# Substitutions in a nanobody against a GAF domain

An arginine stands on one strand of the target, its positive charge conspicuous at a site rich in aspartates and glutamates. The target is a GAF domain-containing protein from Actinomycetota, and the binder is a nanobody. Every structure and outcome here is a computed prediction, and none comes from an assay.

Target sequence: MLGLRRKRKDDVDAQVVLENLQRLEAVNATHLIGSEPRPEFDDLAEKASDALRAPMAFLSIVTADRTHLVGAAGLDGELEEVRQVACEESYCQHVVAFDDVLVVDNALADSLVADHPATADGVRAYLGVPIRKNGHTIGSFCVVDRKPRRWTDRNLATLEALAAQVTEAIG

Starting nanobody: QVQLVESGGGLVQVGGSLRLSCVVSGSIRKGSIMGWYRQAPGKRREMVADISYRGYPNYAGSVKGRFTISRDNAKKTSYLQMNNVKPEDTGVYYCRLLRLDSYWGQGTQVTVSS

Structure prediction before any mutation:
């Protein structure tokens, strides 16, 4: 019953996609990695958190090995300070690898992520849409909950509308 | 329980070299990032270098070209090779294991003297 979340029959090697040089050139062209924080991305994450009633939301920009939380709502502790995790510690790598929406209603029941480090640390629900630049998927705009959810088509449409604003702000 | 133990700190002359090591006791998960931070007297702790589980390094601009980070996943160890050291490299160097939360070592002093 997770109709918006579907693995392709021929699974893509995620690391090959993440390390693709043309994709990485598109990531670098944003000038978002290592630059000063831009408040509009935090504001858009906060709008997504509010609109989908999820405690956390992120604009994630994904390199070959790291996921940079360029916009964030609901972070605390050292992660708010550091604003990055290894790609293996975020579901956002899958949005990039599949170039598709990732819908996780209950992480403990989802074979893609049941054994994932973020699930071990308490993530239970995730809805993420691809962010693209120059024809390449560079990241994910997502909401996250520590409780299971039933993500609806309306939830997805709302997140996609905010993601369009994110894409415009990136340029 | 994860613990980090730094070693290799000490006194080094300007232009010299020093190698720091950090050994992790406990489990290193796939996805862990191992790093080195430093704190000079009167300054905030700053990133020096880190390296992902897959071996992708990042460096602070002030050390790029002079320092090299590496890791040995089998030994649960990261190394910071400090070459051509400068007085501004003086400080306490901390090992960090960065995950969704972080673990820190106790720090090792590096003092660069003329």
């Amino acid at each position: 019953m997770l109709g918006l979340r579907r693995k392709r029959k021929d699974d893509v090697d995620a690391q090959v996609v993440l390390e693709n040089l043309q994709r990485l050139e598109a990531v670098n062209a944003t000038h978002l990695i290592g630059s000063e924080p831009r408040p509009e991305f935090d504001d858009l994450a906060e709008k997504a958190s509010d609109a989908l009633r999820a405690p956390m939301a992120f604009l994630s920009i994904v390199t070959a090995d790291r996921t940079h939380l360029v916009g964030a709502a609901g972070l605390d502790g050292e992660l708010e300070e550091v604003r990055q995790v290894a790609c293996e510690e975020s579901y956002c790598q899958h949005v990039v690898a599949f170039d598709d929406v990732l819908v996780v209603d209950n992480a403990l029941a989802d074979s893609l992520v049941a054994d994932h480090p973020a699930t071990a640390d308490g993530v239970r629900a995730y809805l993420g849409v691809p962010i693209r630049k120059n024809g390449h998927t560079i990241g994910s705009f997502c909401v996250v909950d520590r409780k299971p959810r039933r993500w609806t088509d309306r939830n997805l449409a709302t997140l996609e509308a905010l993601a369009a604003q994110v894409t415009e702000a990136i340029g | 329980q994860v613990q980090l133990v730094e070693s290799g700190g000490g006194l080094v002359q300007v232009g010299g070299s020093l190698r720091l090591s950090c050994v992790v006791s406990g489990s290193i998960r796939k996805g862990s990032i191992m790093g080195w931070y430093r704190q000079a007297p009167g300054k905030r702790r700053e990133m020096v270098a880190d390296i992902s589980y897959r071996g992708y390094p990042n460096y602070a601009g002030s050390v790029k070209g002079r320092f090299t980070i590496s890791r040995d996943n089998a030994k649960k160890t990261s190394y910071l090779q400090m070459n051509n050291v400068k007085p501004e490299d003086t400080g306490v160097y901390y090992c960090r294991l960065l995950r969704l939360d972080s673990y820190w070592g106790q720090g090792t002093q590096v003092t660069v003297s003329s």

Numbering runs sequentially along each chain, without an antibody scheme. That arginine is the target's Arg66. Each trial modifies the incumbent, the best design so far, and only improvements are carried forward.

## Asp50Leu/Arg96Lys

Q: What does Asp50Leu/Arg96Lys do to the starting design?

A: It is predicted to be severely damaging, and no reliable binding geometry emerges. Binder Asp50 forms a salt bridge with target Arg66, and binder Arg96 with target Glu78. Leucine cannot pair charges and lysine has less reach, so either could be responsible.

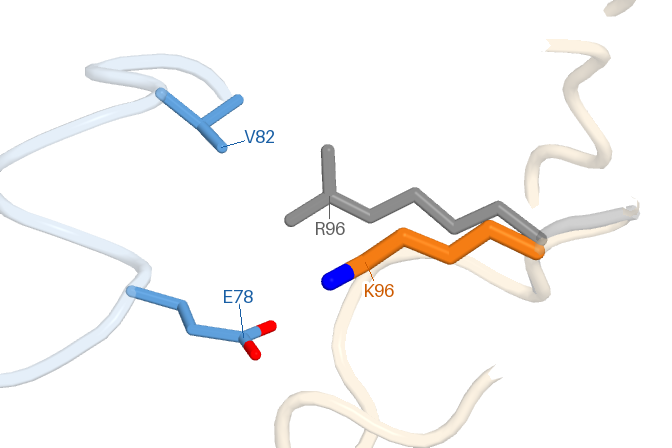
Arg96Lys overlaid on the earlier pose near Glu78 and Val82, with the old side chain gray, the new one orange and target residues blue. Only one of the repeated predictions is pictured each time, with dashes for its possible hydrogen bonds; only those that persist from model to model count as bonds in the text.

## Ser52Asn/Ser102His

Q: How does Ser52Asn/Ser102His fare?

A: The pair is computed to be strongly unfavorable, leaving the nanobody's placement uncertain. The original serines hydrogen-bond to target Asp65 and Glu78, respectively. Larger polar groups may not fit where a hydroxyl does.

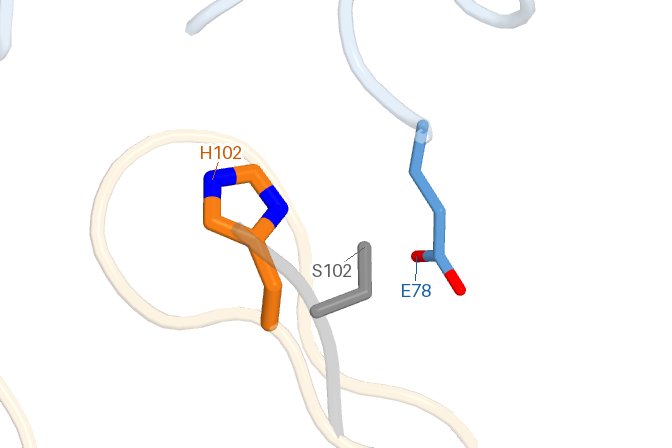
Ser102His overlaid on the earlier pose beside target Glu78.

## Leu100Trp

Q: What about Leu100Trp in CDR3?

A: This is predicted to be advantageous and becomes the incumbent. Leucine lies against target Glu89, Ala118 and Asp121. Tryptophan reaches target Phe58, Leu69, Leu79 and Val85 and hydrogen-bonds to the Glu89 backbone. Its broad ring plausibly fills a hydrophobic pocket that leucine misses.

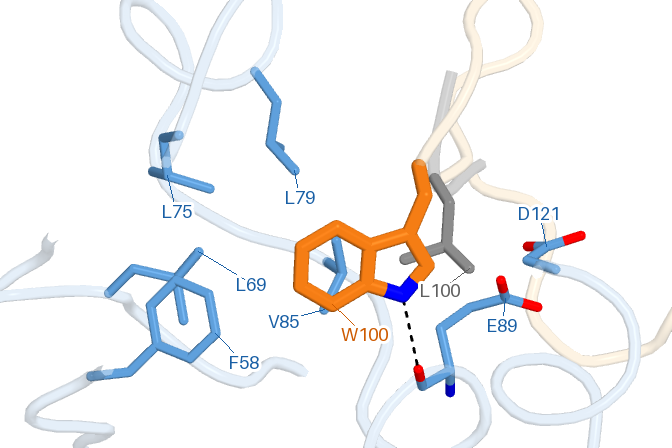
Leu100Trp with target Phe58, Leu69, Leu75, Leu79, Val85, Glu89 and Asp121.

## Ser32Lys/Arg99Gly

Q: What follows from Ser32Lys/Arg99Gly?

A: The result is computed to be favorable, and both substitutions stay. Binder Ser32 has no lasting contact, whereas lysine forms a salt bridge with target Glu89, which binder Arg29 relinquishes. Arginine and glycine at 99 both only graze the target. The new charge pair may help, as may glycine's flexibility beside Trp100.

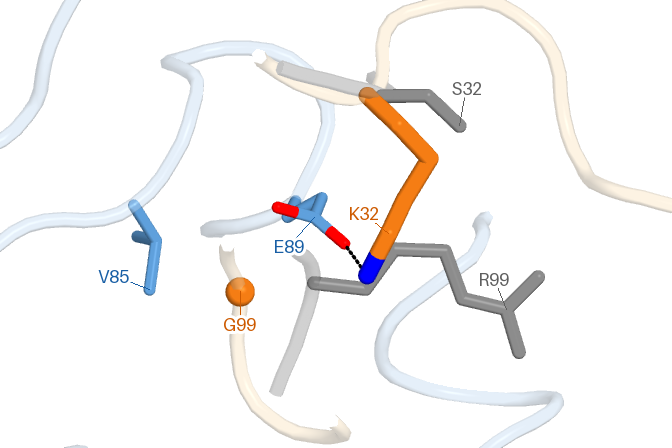
Arg99Gly and Ser32Lys near target Val85 and Glu89.

## Arg54His/Tyr56Pro

Q: How does CDR2 take Arg54His/Tyr56Pro?

A: The variant is computed to be unfavorable. Binder position 54 loses its salt bridge to target Glu19 and its packing against Gln15. Position 56 loses hydrogen bonds to target Glu19 and, through its backbone, Arg66. Proline's constrained backbone may suit this spot poorly.

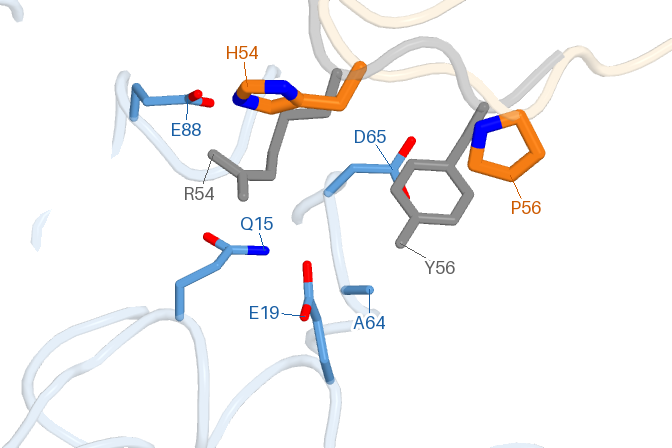
Tyr56Pro and Arg54His with target Gln15, Glu19, Ala64, Asp65 and Glu88.

## Leu98Asp/Gly99Ser

Q: What happens with Leu98Asp/Gly99Ser?

A: Heavy damage is predicted, with no dependable model of the complex. Binder Leu98 and Gly99 lightly brush target Val82 and Val85, respectively, and both lie near Glu89. Aspartate probably suits these greasy, acidic surroundings badly, though serine could also restrict the loop.

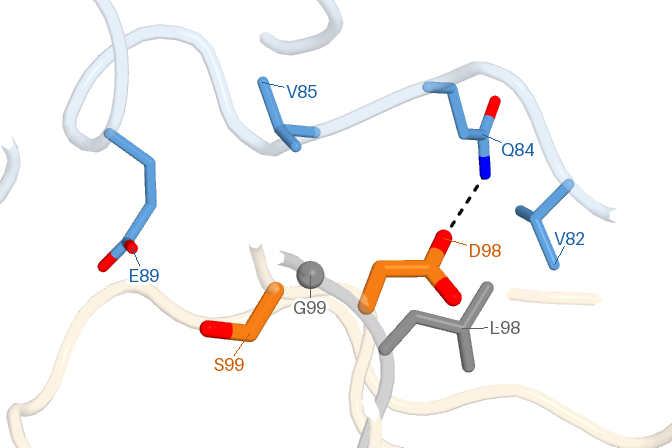
Leu98Asp and Gly99Ser near target Val82, Gln84, Val85 and Glu89.

## Arg54Pro/Tyr56His

Q: And Arg54Pro/Tyr56His?

A: This is predicted to be tolerated, with no clear gain, so the incumbent stands. Contacts with target Glu19 disappear, suggesting they are dispensable. Binder Pro54 rests against target Asp65, while His56 hydrogen-bonds to it and preserves the backbone bond to Arg66.

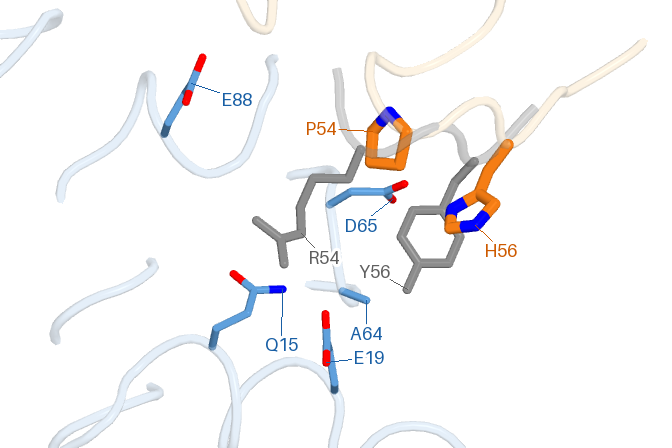
Tyr56His and Arg54Pro with target Gln15, Glu19, Ala64, Asp65 and Glu88.

## Asn58Met/Leu98Met

Q: Where does Asn58Met/Leu98Met lead?

A: It is computed to be strongly unfavorable. Binder Met58 packs against target Arg66, which asparagine only skims, and Met98 remains as loosely engaged with target Val82 as leucine. These contacts do not explain the drop.

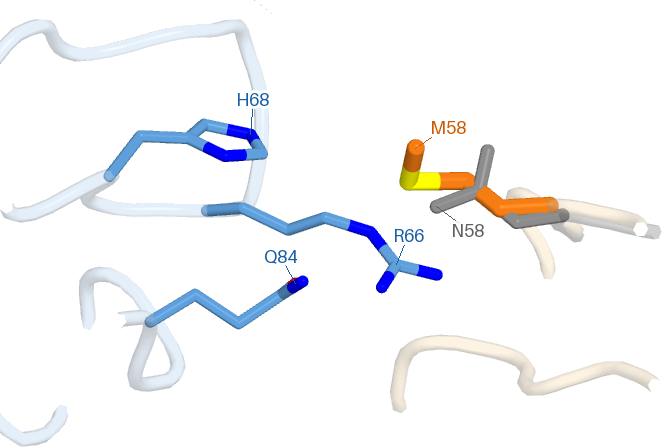
Asn58Met beside target Arg66, His68 and Gln84.

## Arg29Tyr/Arg96His

Q: What is the effect of Arg29Tyr/Arg96His?

A: Together they are predicted to be damaging. Binder position 29 gives up packing on target Pro117 and a salt bridge with Asp121, although binder Lys32 picks up that bridge. Histidine at 96, shorter and mostly uncharged, loses the salt bridge to target Glu78.

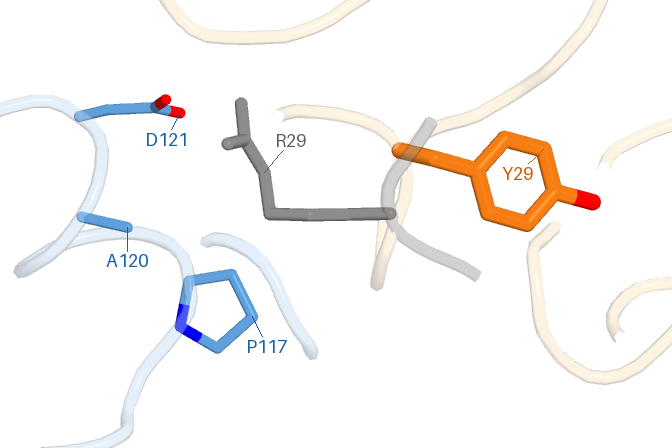
Arg29Tyr near target Pro117, Ala120 and Asp121.

## Lys32Tyr/Asp50Tyr

Q: How does the nanobody respond to Lys32Tyr/Asp50Tyr?

A: The outcome is computed to be highly unfavorable, and the docking becomes unreliable. Neutral, bulky rings replace the salt-bridge partners of target Glu89 and Arg66. Lost charge or crowding could account for it.

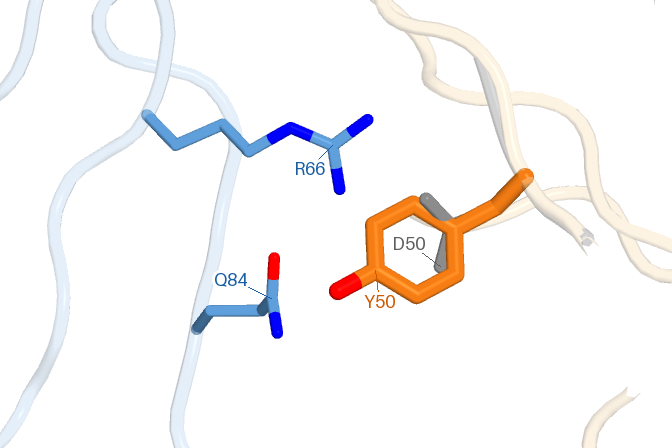
Asp50Tyr overlaid on the earlier pose near target Arg66 and Gln84.

## Arg29Leu/Asp50Asn

Q: What comes of Arg29Leu/Asp50Asn?

A: Severe damage is predicted, without a trustworthy pose. Leucine cannot form a salt bridge with target Asp121. Asparagine keeps aspartate's shape but drops the charge facing target Arg66, hinting that this charge matters.

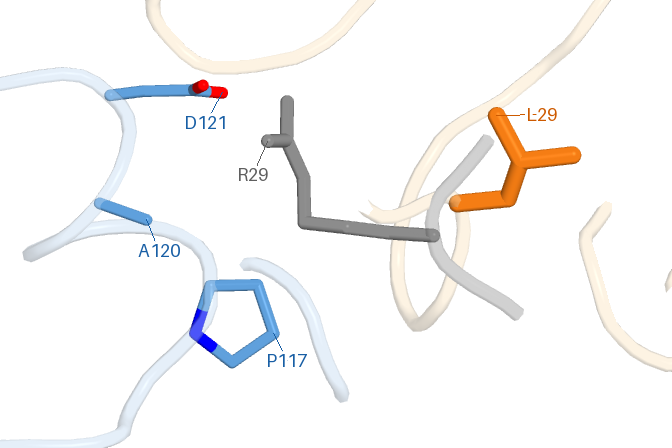
Arg29Leu near target Pro117, Ala120 and Asp121.

## Arg29Tyr

Q: What does Arg29Tyr do alone?

A: It is predicted to be tolerated, about level with the incumbent, and is not kept. Tyrosine abandons target Pro117 and Asp121 at little apparent cost. This points to Arg96His in the earlier pairing, and strengthens the suspicion against Asp50Asn.

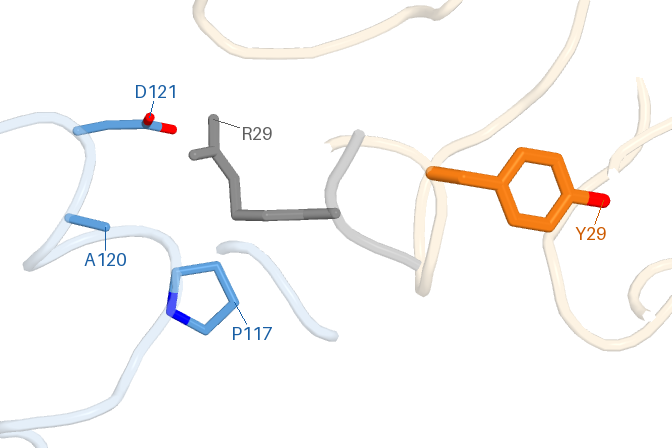
Arg29Tyr with target Pro117, Ala120 and Asp121.

## Ser52Gly/Tyr56Gly

Q: How about Ser52Gly/Tyr56Gly?

A: This trial is computed to be unfavorable. Binder position 52 loses its hydrogen bond to target Asp65, and position 56 retains only its backbone bond to target Arg66. The missing hydroxyl at 52, or a floppier loop, may be the cause.

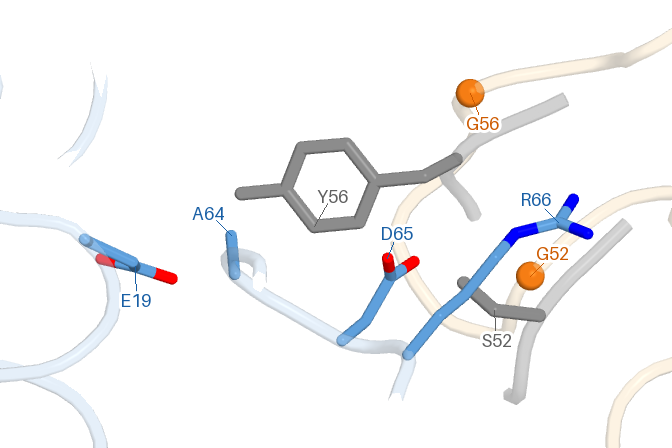
Tyr56Gly and Ser52Gly with target Glu19, Ala64, Asp65 and Arg66.

## Gly31Ser/Asn58Gln

Q: What does Gly31Ser/Asn58Gln bring?

A: The combination is predicted to be advantageous and takes over as incumbent. Both original residues make only glancing contact. Binder Ser31 now packs against target Glu88 and hydrogen-bonds to Glu89, while the longer Gln58 lies against target Arg66 and hydrogen-bonds to Gln84. Either polar addition could contribute.

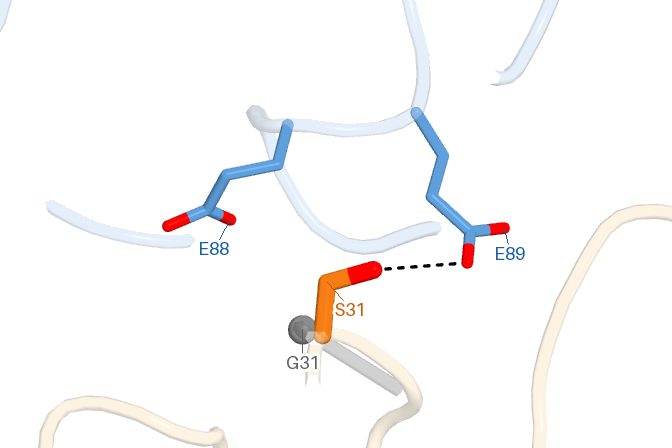
Gly31Ser beside target Glu88 and Glu89.

## Tyr53Val/Leu98Ile

Q: How does Tyr53Val/Leu98Ile compare?

A: It is computed to be favorable, and both substitutions are retained. Binder Val53 grazes target Glu88, where tyrosine has no stable contact. Ile98 brushes target Leu79 and Gln84 as well as Val82. Such faint contacts leave the gain largely unexplained.

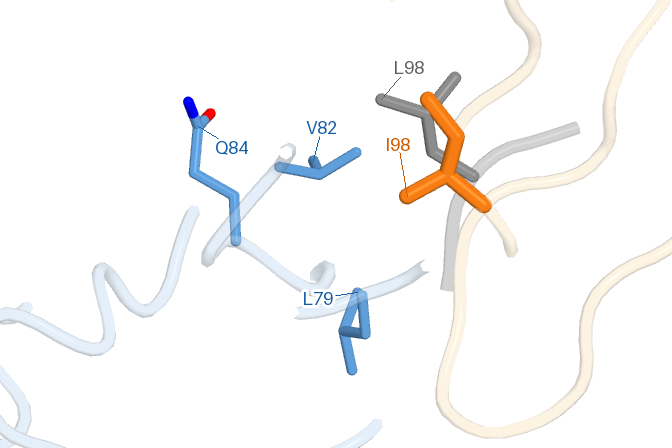
Leu98Ile near target Leu79, Val82 and Gln84.

## Tyr56Ser/Asp101Asn

Q: What results from Tyr56Ser/Asp101Asn?

A: The pair is predicted to be advantageous and is adopted. Binder Ser56 gives up packing on target Asp65 but keeps the backbone bond to Arg66. Binder Asp101 sits near the like-charged target Asp121, whereas asparagine hydrogen-bonds to that residue's backbone and to target Arg146. Relieved repulsion is a likely contributor, though neither substitution is tested alone.

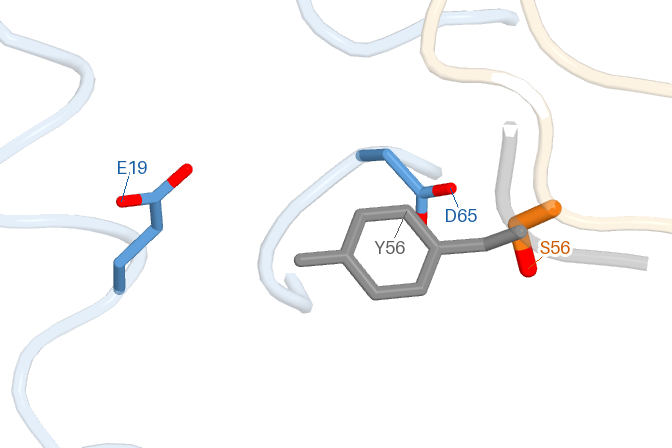
Tyr56Ser near target Glu19 and Asp65.

## The resulting design

The best design overall combines Gly31Ser/Ser32Lys/Tyr53Val/Tyr56Ser/Asn58Gln/Leu98Ile/Arg99Gly/Leu100Trp/Asp101Asn. It is computed to be far more favorable than the start, with a confidently modelled interface.

Final nanobody: QVQLVESGGGLVQVGGSLRLSCVVSGSIRKSKIMGWYRQAPGKRREMVADISVRGSPQYAGSVKGRFTISRDNAKKTSYLQMNNVKPEDTGVYYCRLIGWNSYWGQGTQVTVSS

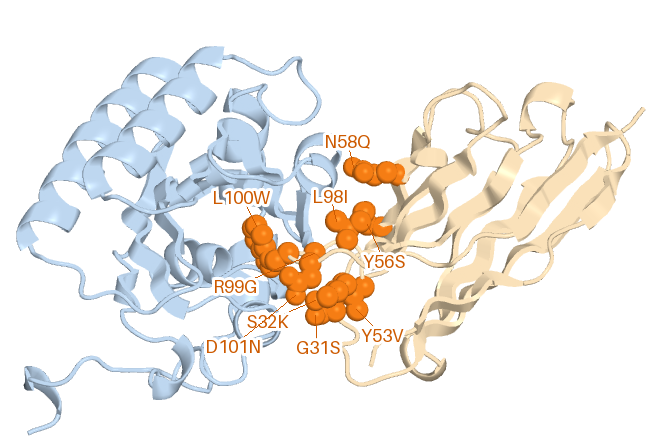
The final complex, with the target pale blue, the binder pale orange and side chains that differ from the start as orange spheres.

## What this target wants from a binder

The predictions favor a large aromatic at binder position 100, against target Phe58, Leu69, Leu79 and Val85. Tryptophan there is the only gain traced to a single substitution.

The remaining preferences are inferred from pairs. Binder Asp50 supplies a negative charge for target Arg66, while Lys32 and Arg96 face target Glu89 and Glu78. Small hydroxyls at binder positions 31, 52 and 102 suit target Glu89, Asp65 and Glu78. The favored design also has glutamine at 58, a branched hydrophobe at 98, glycine at 99 and a neutral amide at 101. Binder positions 29, 54 and 56 allow some variety, with 56 best keeping its backbone bond to target Arg66.

The predictions argue against neutralizing binder Asp50, enlarging Ser52 and Ser102 together, placing proline at 56, or putting acidic side chains at 98 and 101, close to the target's own carboxylates.